Interviewer: The target is a DNA-binding MarR family transcriptional regulator from Vibrionaceae: MFVCGVMQRMYRNRAQAELSRQNLMTLEMASALVALEEFQPMSQQALADAVCTERSVAKRMVDNLEKRGFVKVSKNATNQRLKMLSMTEGGTEALNKVHQIMTNLHKEFFACLSESEAAEFFRLVRKLTFGNHGH

The starting design is a 79-residue minibinder: SDLMRERKELVQFALEVAASSPVRSAGPEGKEIARRLARRFIEVIMESNSLSVEEFMRRMDEVFEQYERDAEEFRRRQQ

The predicted pose of the binder on its target:
Amino acid sequence: MFVCGVMQRMYRNRAQAELSRQNLMTLEMASALVALEEFQPMSQQALADAVCTERSVAKRMVDNLEKRGFVKVSKNATNQRLKMLSMTEGGTEALNKVHQIMTNLHKEFFACLSESEAAEFFRLVRKLTFGNHGH
Amino acid sequence: SDLMRERKELVQFALEVAASSPVRSAGPEGKEIARRLARRFIEVIMESNSLSVEEFMRRMDEVFEQYERDAEEFRRRQQ
């Protein structure tokens, strides 16, 4: 447990540091764009649900994404009081850079493992995370 | 509660995995496999208020297991 927690924090800290160094976005903002990529247009509440966060946190996140030009807000065609969120071309380009950084970090972080070792490691982690959890 | 905090952490982990999948960089099929993972995780997350913790965990496990099979099959075909 301790070793896995340290390893996860090291991975996330490296990811956040690299994203910040490139002036892209936080991991939370990236998560919101991943959700928009799959389900846009989305309401602000739907986005909050999709990233499992509070409405006030989601609103601040959306305001920041809009300010950076990554997300645009429009009115819902059926209910014009509802604000609908969509990713801009700039948001798509920024998210693609995030994916490149994360993919490279994954390769670097797990470089000490063979392909078969990495596959077995991830299989065991999944088994521990999901198997009979909470029984 | 501890269960709600655990759910939030798993959600964040799932979204990070979707963002960092190595197959995403391996052409259109690899990208579609990674996007399918993200879509399926987010669907479970959006339903999670109506699921028990056990049902949530089981459905998340199914999504991740299917992704692992798809990614492995894809890598095998690339050789």

Where does it sit?

Designer: Binder helix 1 runs past target R12, S31 and C52, and the following loop reaches target H99. Helix 2 covers the target's V34, F39 and A50, beside the acidic E37 and E38. Helix 3 lies against target R126 and F130. Nothing here is assayed; all structures and binding effects are computed.

Interviewer: The start is our running best. Could K8M+E16R+R35D+E68P weaken the interaction?

Designer: Yes, it is predicted to weaken it greatly, and the variant has no reliable placement. In the start, binder E16, R35 and E68 form salt bridges with target R12, E38 and R126, while binder K8 only grazes the target. Two charge reversals and a proline within helix 3 are all plausible causes.

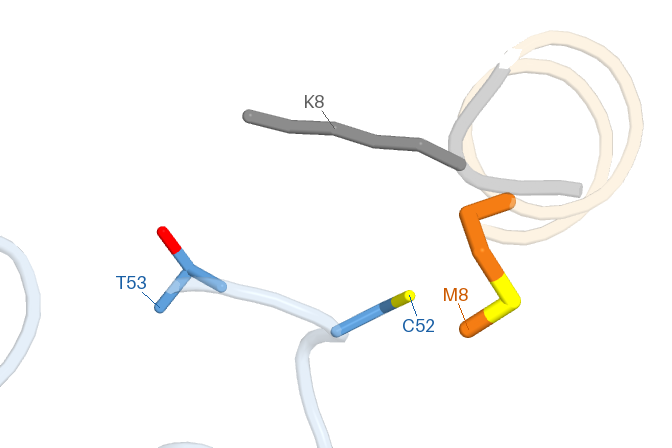
K8M overlaid on the earlier pose near target C52 and T53, with the old side chain gray, the new one orange and target residues blue. Here and below, any dashes link polar atoms that lie close in one sampled model; only those that persist from model to model count as bonds in the text.

Interviewer: Which binds more tightly, V11I+E43Y or the running best?

Designer: The running best, by prediction. Binder V11 touches target V51 and C52, whereas isoleucine keeps only C52. Binder position 43 rests on target F39 as either glutamate or tyrosine, so the ring finds no new partner. Either mutation could be responsible.

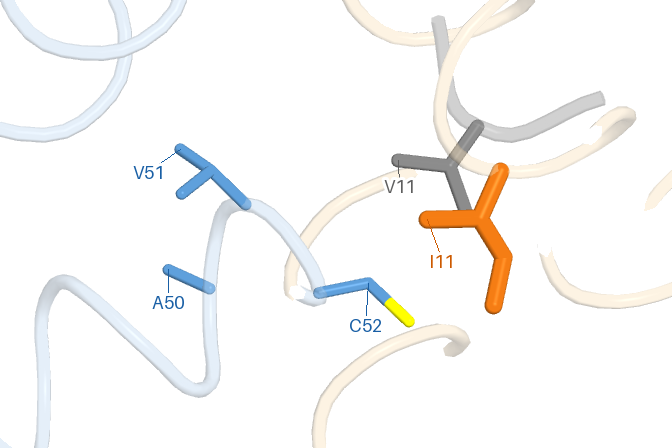
V11I beside target A50, V51 and C52.

Interviewer: Does R24T retain less affinity than the running best?

Designer: Yes, it is predicted to retain less. From the binder's loop, R24 forms a salt bridge with target E37 and a hydrogen bond with target H99. Threonine still leans on that histidine but makes neither bond, which suggests that arginine's reach and charge matter here.

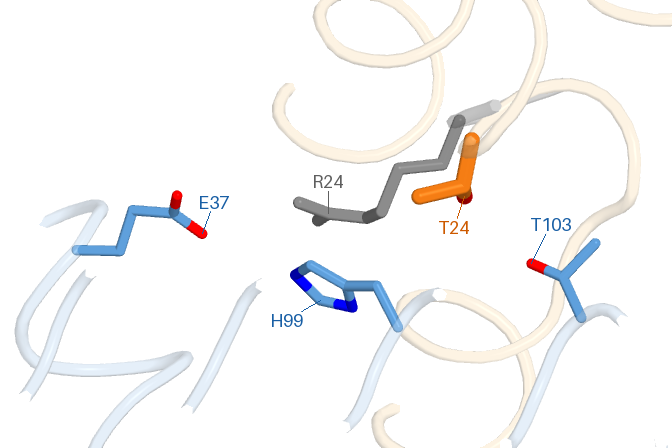
R24T with target E37, H99 and T103.

Interviewer: Is L10M+E16R+F64A+E68D a better binder?

Designer: No, it is predicted to be far poorer, with no dependable pose. Binder L10 and F64 originally meet target F130, and binder E16 and E68 pair with target arginines. Removing the ring, reversing one charge and shortening the other acid could each contribute.

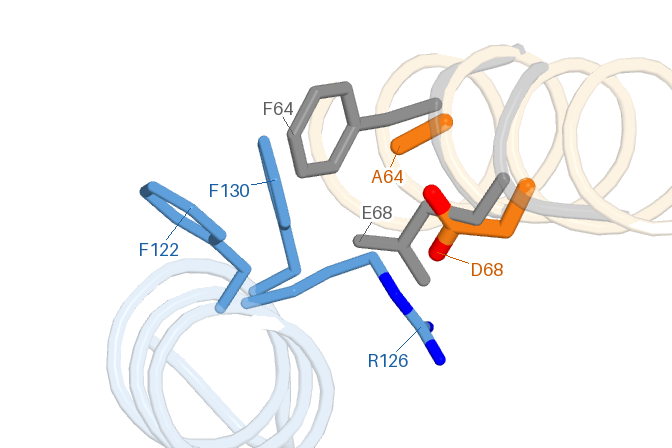
F64A+E68D overlaid on the earlier pose, with target F122, R126 and F130.

Interviewer: Could E6N+R24L+R35S+E68N give a tighter hold?

Designer: No, the modelled hold is looser. Binder positions 24, 35 and 68 give up salt bridges to target E37, E38 and R126, though the serine does hydrogen-bond to E38. Binder position 6 stays off the interface. Lost charge pairing is the likely cost, and binder E16 also ends up near the like-charged target E28.

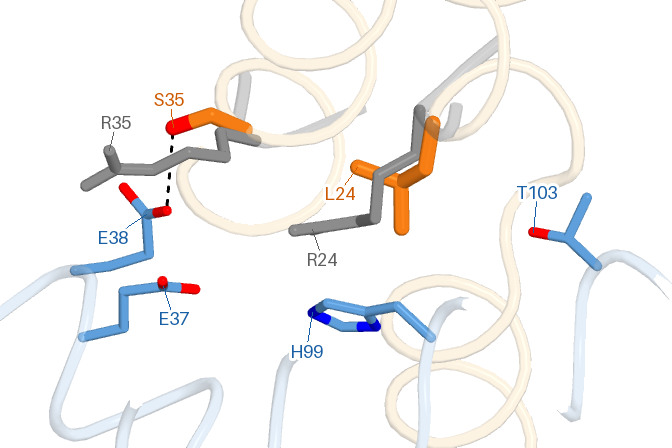
R24L+R35S with target E37, E38, H99 and T103.

Interviewer: How would binding shift with P22V+D61N?

Designer: It is expected to strengthen, and this becomes the running best. In the binder's loop, valine keeps proline's contact with target H106 and adds K107. On helix 3, N61 trades a salt bridge with target R126 for a hydrogen bond and packing, while staying on target F130. This round cannot divide the credit.

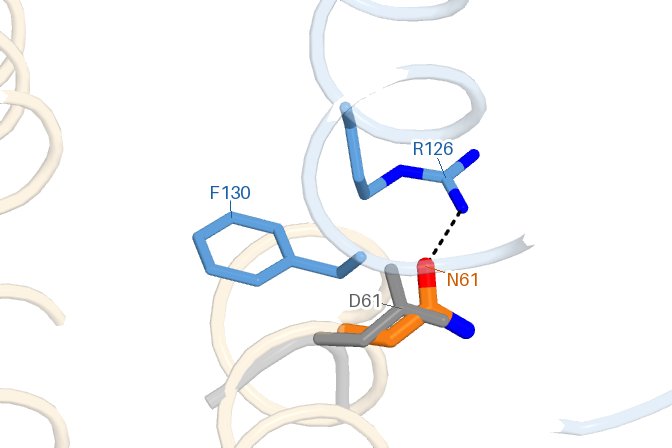
D61N against target R126 and F130.

Interviewer: Could adding L10A+F13H+S20N+R75H weaken the interaction?

Designer: Unlikely; it is predicted to stay similar, so the running best stands. Binder positions 10 and 13 have no lasting target contact in this pose. Binder N20 only brushes target M102, and binder H75 loses the salt bridge to target E115, so those contacts seem dispensable here.

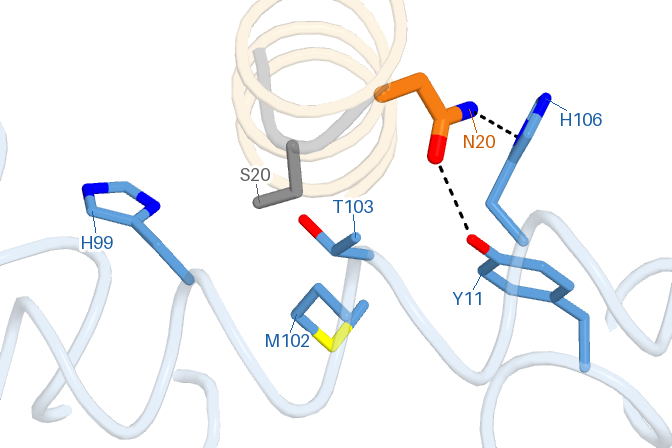
S20N among target Y11, H99, M102, T103 and H106.

Interviewer: Compare R24E+R39G+N49S+M60L with the running best. Which binds more tightly?

Designer: The running best, by a wide predicted margin. The variant cannot be placed with confidence. In the running best, binder R24 bonds to target H99, binder R39 pairs with target E38, and binder M60 touches target F130. Removing two positive charges near an acidic patch may hurt, and glycine may also destabilize helix 2.

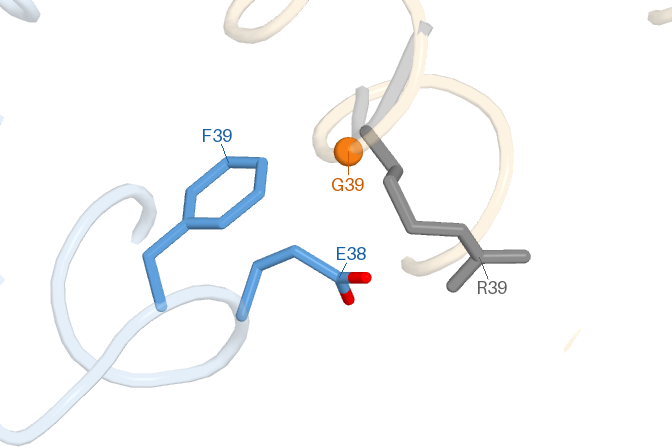
R39G beside target E38 and F39.

Interviewer: Does A14L retain less affinity?

Designer: No, it is expected to hold more, and it becomes the running best. Alanine at this helix 1 position has no lasting partner, but leucine reaches target F122, V125, R126, T129 and F130, apparently filling a largely hydrophobic pocket. The binder shifts too: its F13 gains target C4 and V125, while its R24 leaves target H99.

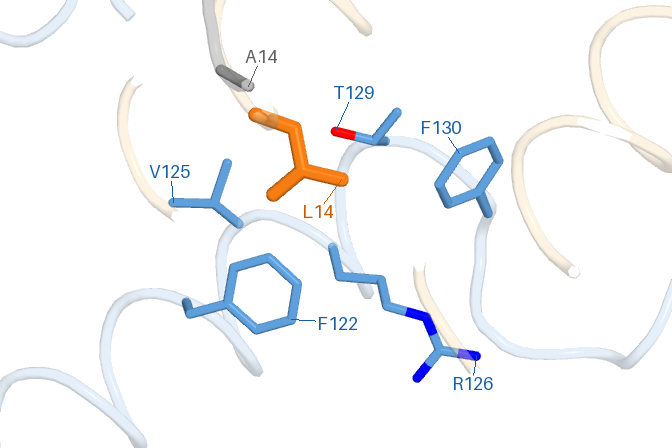
A14L with target F122, V125, R126, T129 and F130, the old binder overlaid on the new pose.

Interviewer: Is the M46R version a better binder than that?

Designer: No, it is predicted to be poorer. On binder helix 2, M46 lies across target F39 and A50. Arginine keeps the alanine but loses the aromatic ring. Both side chains are long and flexible, so the likely problem is a charged tip on a nonpolar patch that suits methionine.

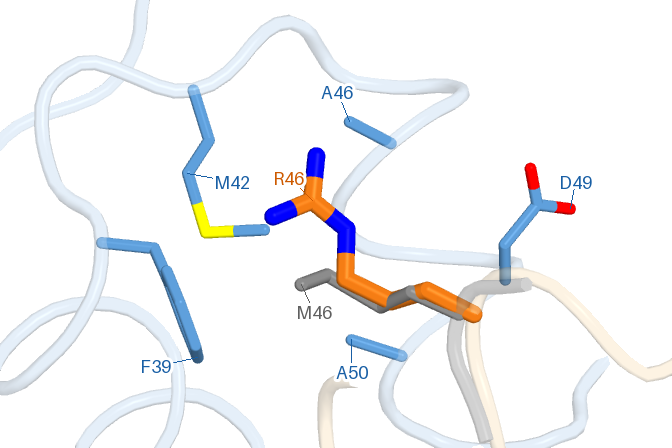
M46R near target F39, M42, A46, D49 and A50.

Interviewer: Could L14F give the binder a tighter hold?

Designer: No, the computed hold stays similar, and leucine is kept. Phenylalanine leaves the pocket that leucine occupies and merely grazes target V34. The binder settles differently: its V11 and F13 lose contacts, while its L10 finds target F130 and its R7 finds target C52. Those gains may compensate, so a similar outcome need not mean a similar interface.

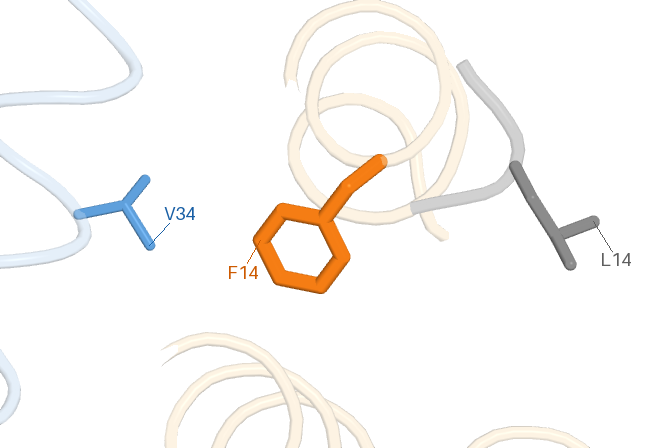
L14F near target V34, the old binder overlaid on the new pose.

Interviewer: How would binding shift if the binder took on R39L+E43W?

Designer: It is predicted to weaken sharply. On helix 2, leucine touches target E38 and F39 just as arginine does, and tryptophan takes glutamate's place on target F39. The contacts do not explain so large a drop. Losing a positive charge beside target E38 is one possibility, although binder R39 makes no salt bridge in the running best's pose.

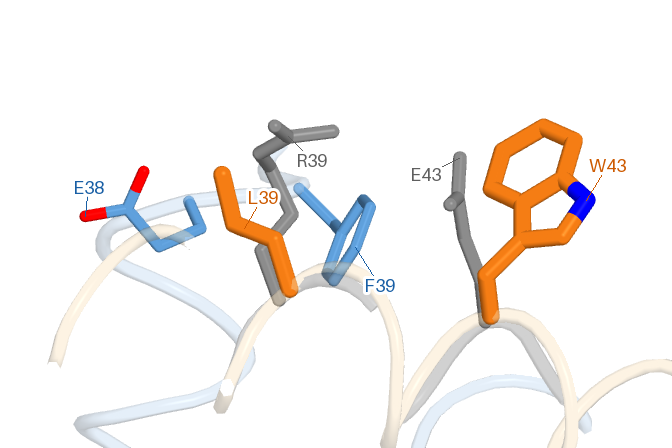
R39L+E43W against target E38 and F39.

Interviewer: Could L10S+S20Y+R58L+E68Q weaken the interaction?

Designer: Unlikely; the modelled binding is about the same, and the running best stands. Binder S20 touches target F110, while tyrosine also reaches target H106 and A118 and hydrogen-bonds to the F110 backbone. At binder position 68, glutamine turns the salt bridge with target R126 into a hydrogen bond and lets go of target R123. Binder positions 10 and 58 have little or no contact either way. A gain and a loss may be cancelling.

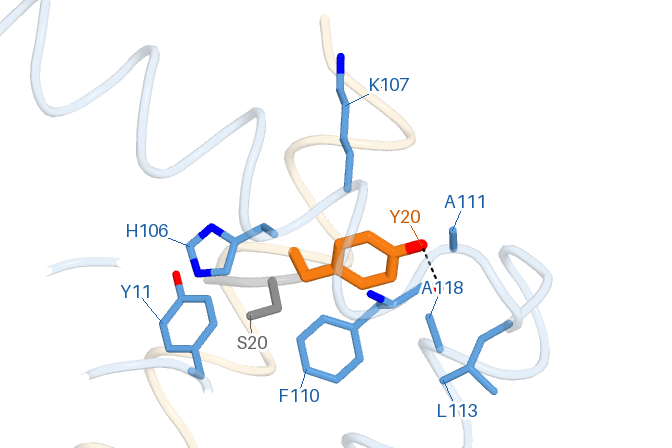
S20Y among target Y11, H106, K107, F110, A111, L113 and A118.

Interviewer: Set R24S+F64Y beside the running best. Which binds more tightly?

Designer: The running best, and the predicted gap is large. Binder F64 nestles among target F122, R126 and F130, but tyrosine keeps only R126. The pose moves, and binder V11 and F13 lose contacts as well. Binder R24 has no regular partner in the running best, and serine just brushes target T103. I suspect the added hydroxyl fits poorly between the target's rings, but the two mutations are not separated.

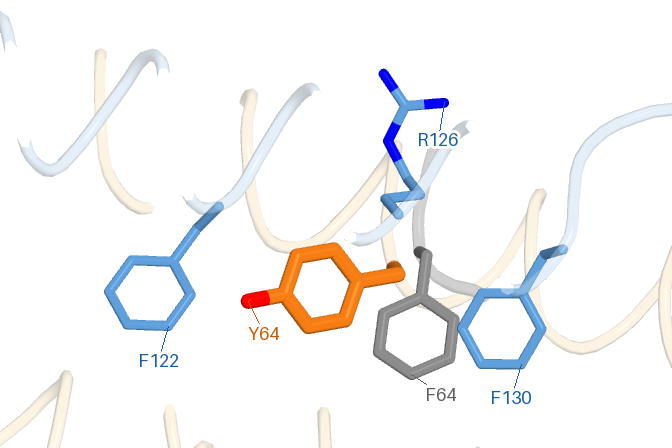
F64Y with target F122, R126 and F130.

Interviewer: Does V11A+N61D retain less affinity than the running best?

Designer: Yes, its computed affinity is lower. Trimming binder V11 to alanine removes its contact with target F130. At binder position 61, aspartate restores the salt bridge with target R126 in place of asparagine's hydrogen bond, and still touches F130. Either mutation could carry the cost, but regaining a salt bridge evidently does not guarantee an improvement.

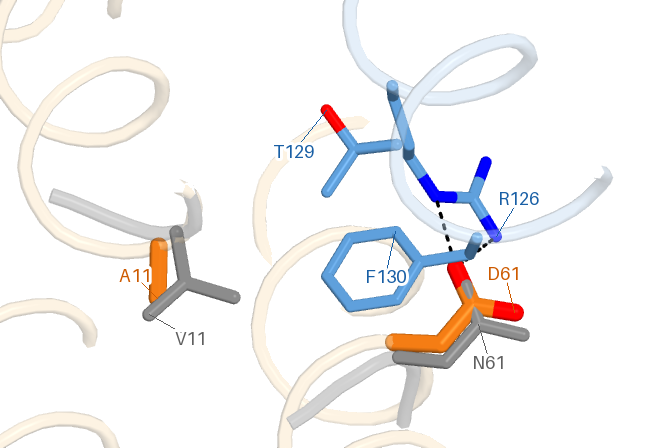
V11A+N61D near target R126, T129 and F130.

Interviewer: Is the A18R version a better binder?

Designer: No, it is expected to be poorer. Binder A18, on helix 1, sits against target F122. Arginine also touches that ring, but binder Y67 loses its own contact with it. New contacts elsewhere, with target T129 and H133, seem not to make up the difference. A long, charged side chain probably crowds a spot that alanine fits.

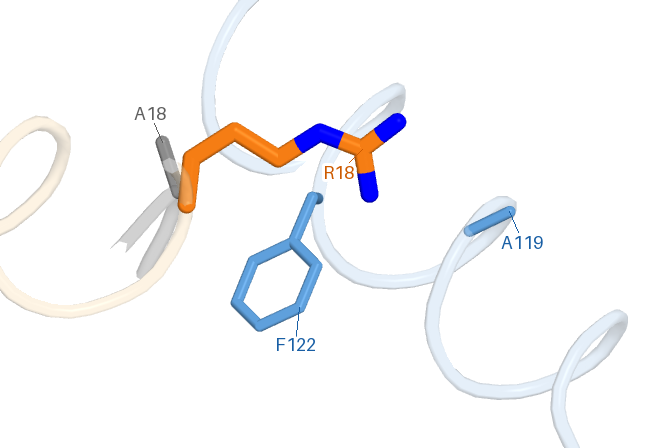
A18R beside target A119 and F122.

Interviewer: Could L14I+V17R+S25T+I42L tighten the hold?

Designer: No, the predicted hold is looser. Isoleucine at binder position 14 keeps none of leucine's pocket contacts. Binder V17 rests on target F121 and F122, whereas arginine only skims target H106, and the pose shifts. Binder T25 now meets target T103, and binder L42 adds target A50 to isoleucine's contacts. The lost hydrophobic packing on helix 1 is the likeliest cause, though no single mutation is isolated.

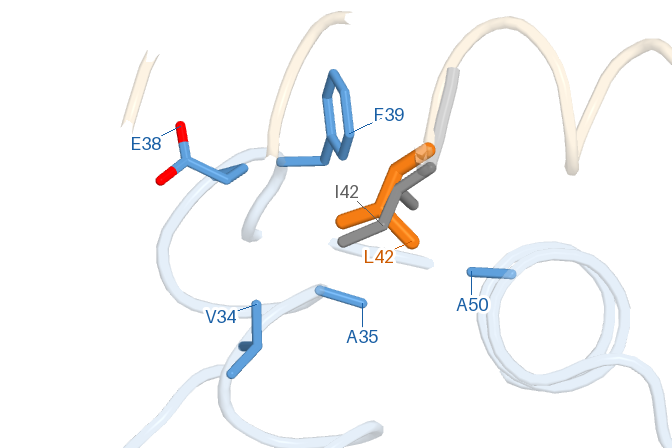
I42L with target V34, A35, E38, F39 and A50.

Interviewer: How would binding change with L10Q+V11A+V22P+I45M?

Designer: It is predicted to strengthen, and this becomes the running best. Binder Q10 settles onto target T129, which leucine only grazes. Binder A11 keeps valine's contact with target F130 this time, and binder M45 covers target A50 and C52 as isoleucine does. Position 22 returns to proline, leaving target E115 to skim H106 and K107. Elsewhere, binder K8, Q12 and F13 pick up target C52, S31 and Y11, while binder F13 and E16 give up some earlier contacts. The benefit may come from this reseating of helix 1, and cannot be assigned to one mutation.

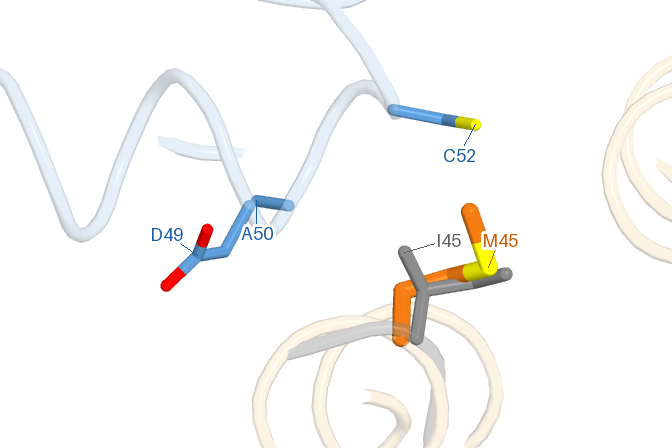
I45M beside target D49, A50 and C52.

Interviewer: Could Y67F weaken the interaction?

Designer: Unlikely; it is expected to stay similar, and tyrosine is kept. On binder helix 3, either ring makes only glancing contact with target F122, so the hydroxyl appears to contribute little at the interface.

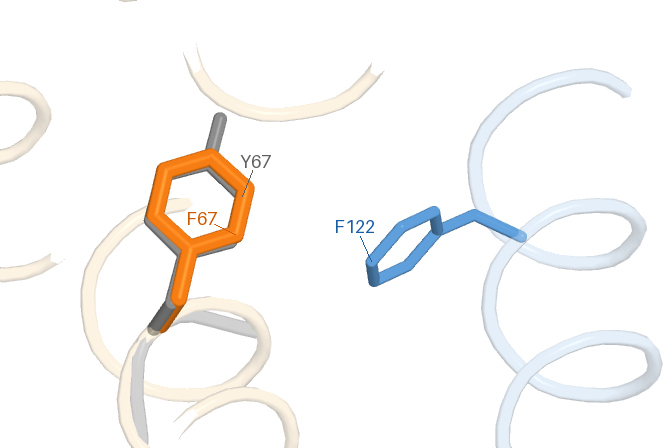
Y67F near target F122.

Interviewer: Which design comes out best overall?

Designer: The start with L10Q+V11A+A14L+I45M+D61N. It is predicted to bind far better than the start, and its interface is modelled with confidence. Its sequence is: SDLMRERKEQAQFLLEVAASSPVRSAGPEGKEIARRLARRFIEVMMESNSLSVEEFMRRMNEVFEQYERDAEEFRRRQQ

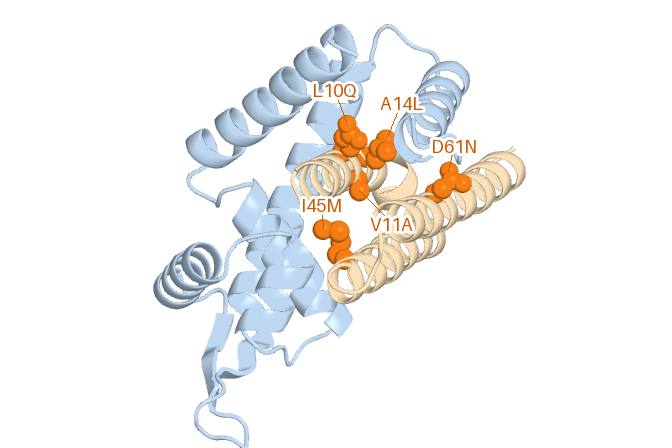
The whole final complex, with the target pale blue, the binder pale orange and the side chains that differ from the start as orange spheres.

Interviewer: So what does this target want from a binder?

Designer: The predictions favor hydrophobic packing around target F122, V125 and F130, supplied by leucine at binder position 14 and phenylalanine at 64, with a small alanine at 18. Shape seems to count: phenylalanine at 14 only ties, in another pose, and isoleucine there belongs to a poorer variant. Target R126 is well served by binder N61 and E68, though glutamine at 68 is tolerated in one combination.

On helix 2, they favor nonpolar I42, M45 and M46 over the patch formed by target V34, F39 and A50. Binder R35 and R39 face target E38, binder R24 reaches target H99, and binder E16 pairs with target R12. Binder positions 10, 20, 67 and 75 look more forgiving.

They disfavor arginine at binder position 18 or 46 and threonine at 24, each tested alone. From combined mutations, and so less certainly, they also argue against removing the arginines at 35 and 39, reversing interface charges, replacing F64 with alanine or tyrosine, and putting proline or glycine into the binding helices.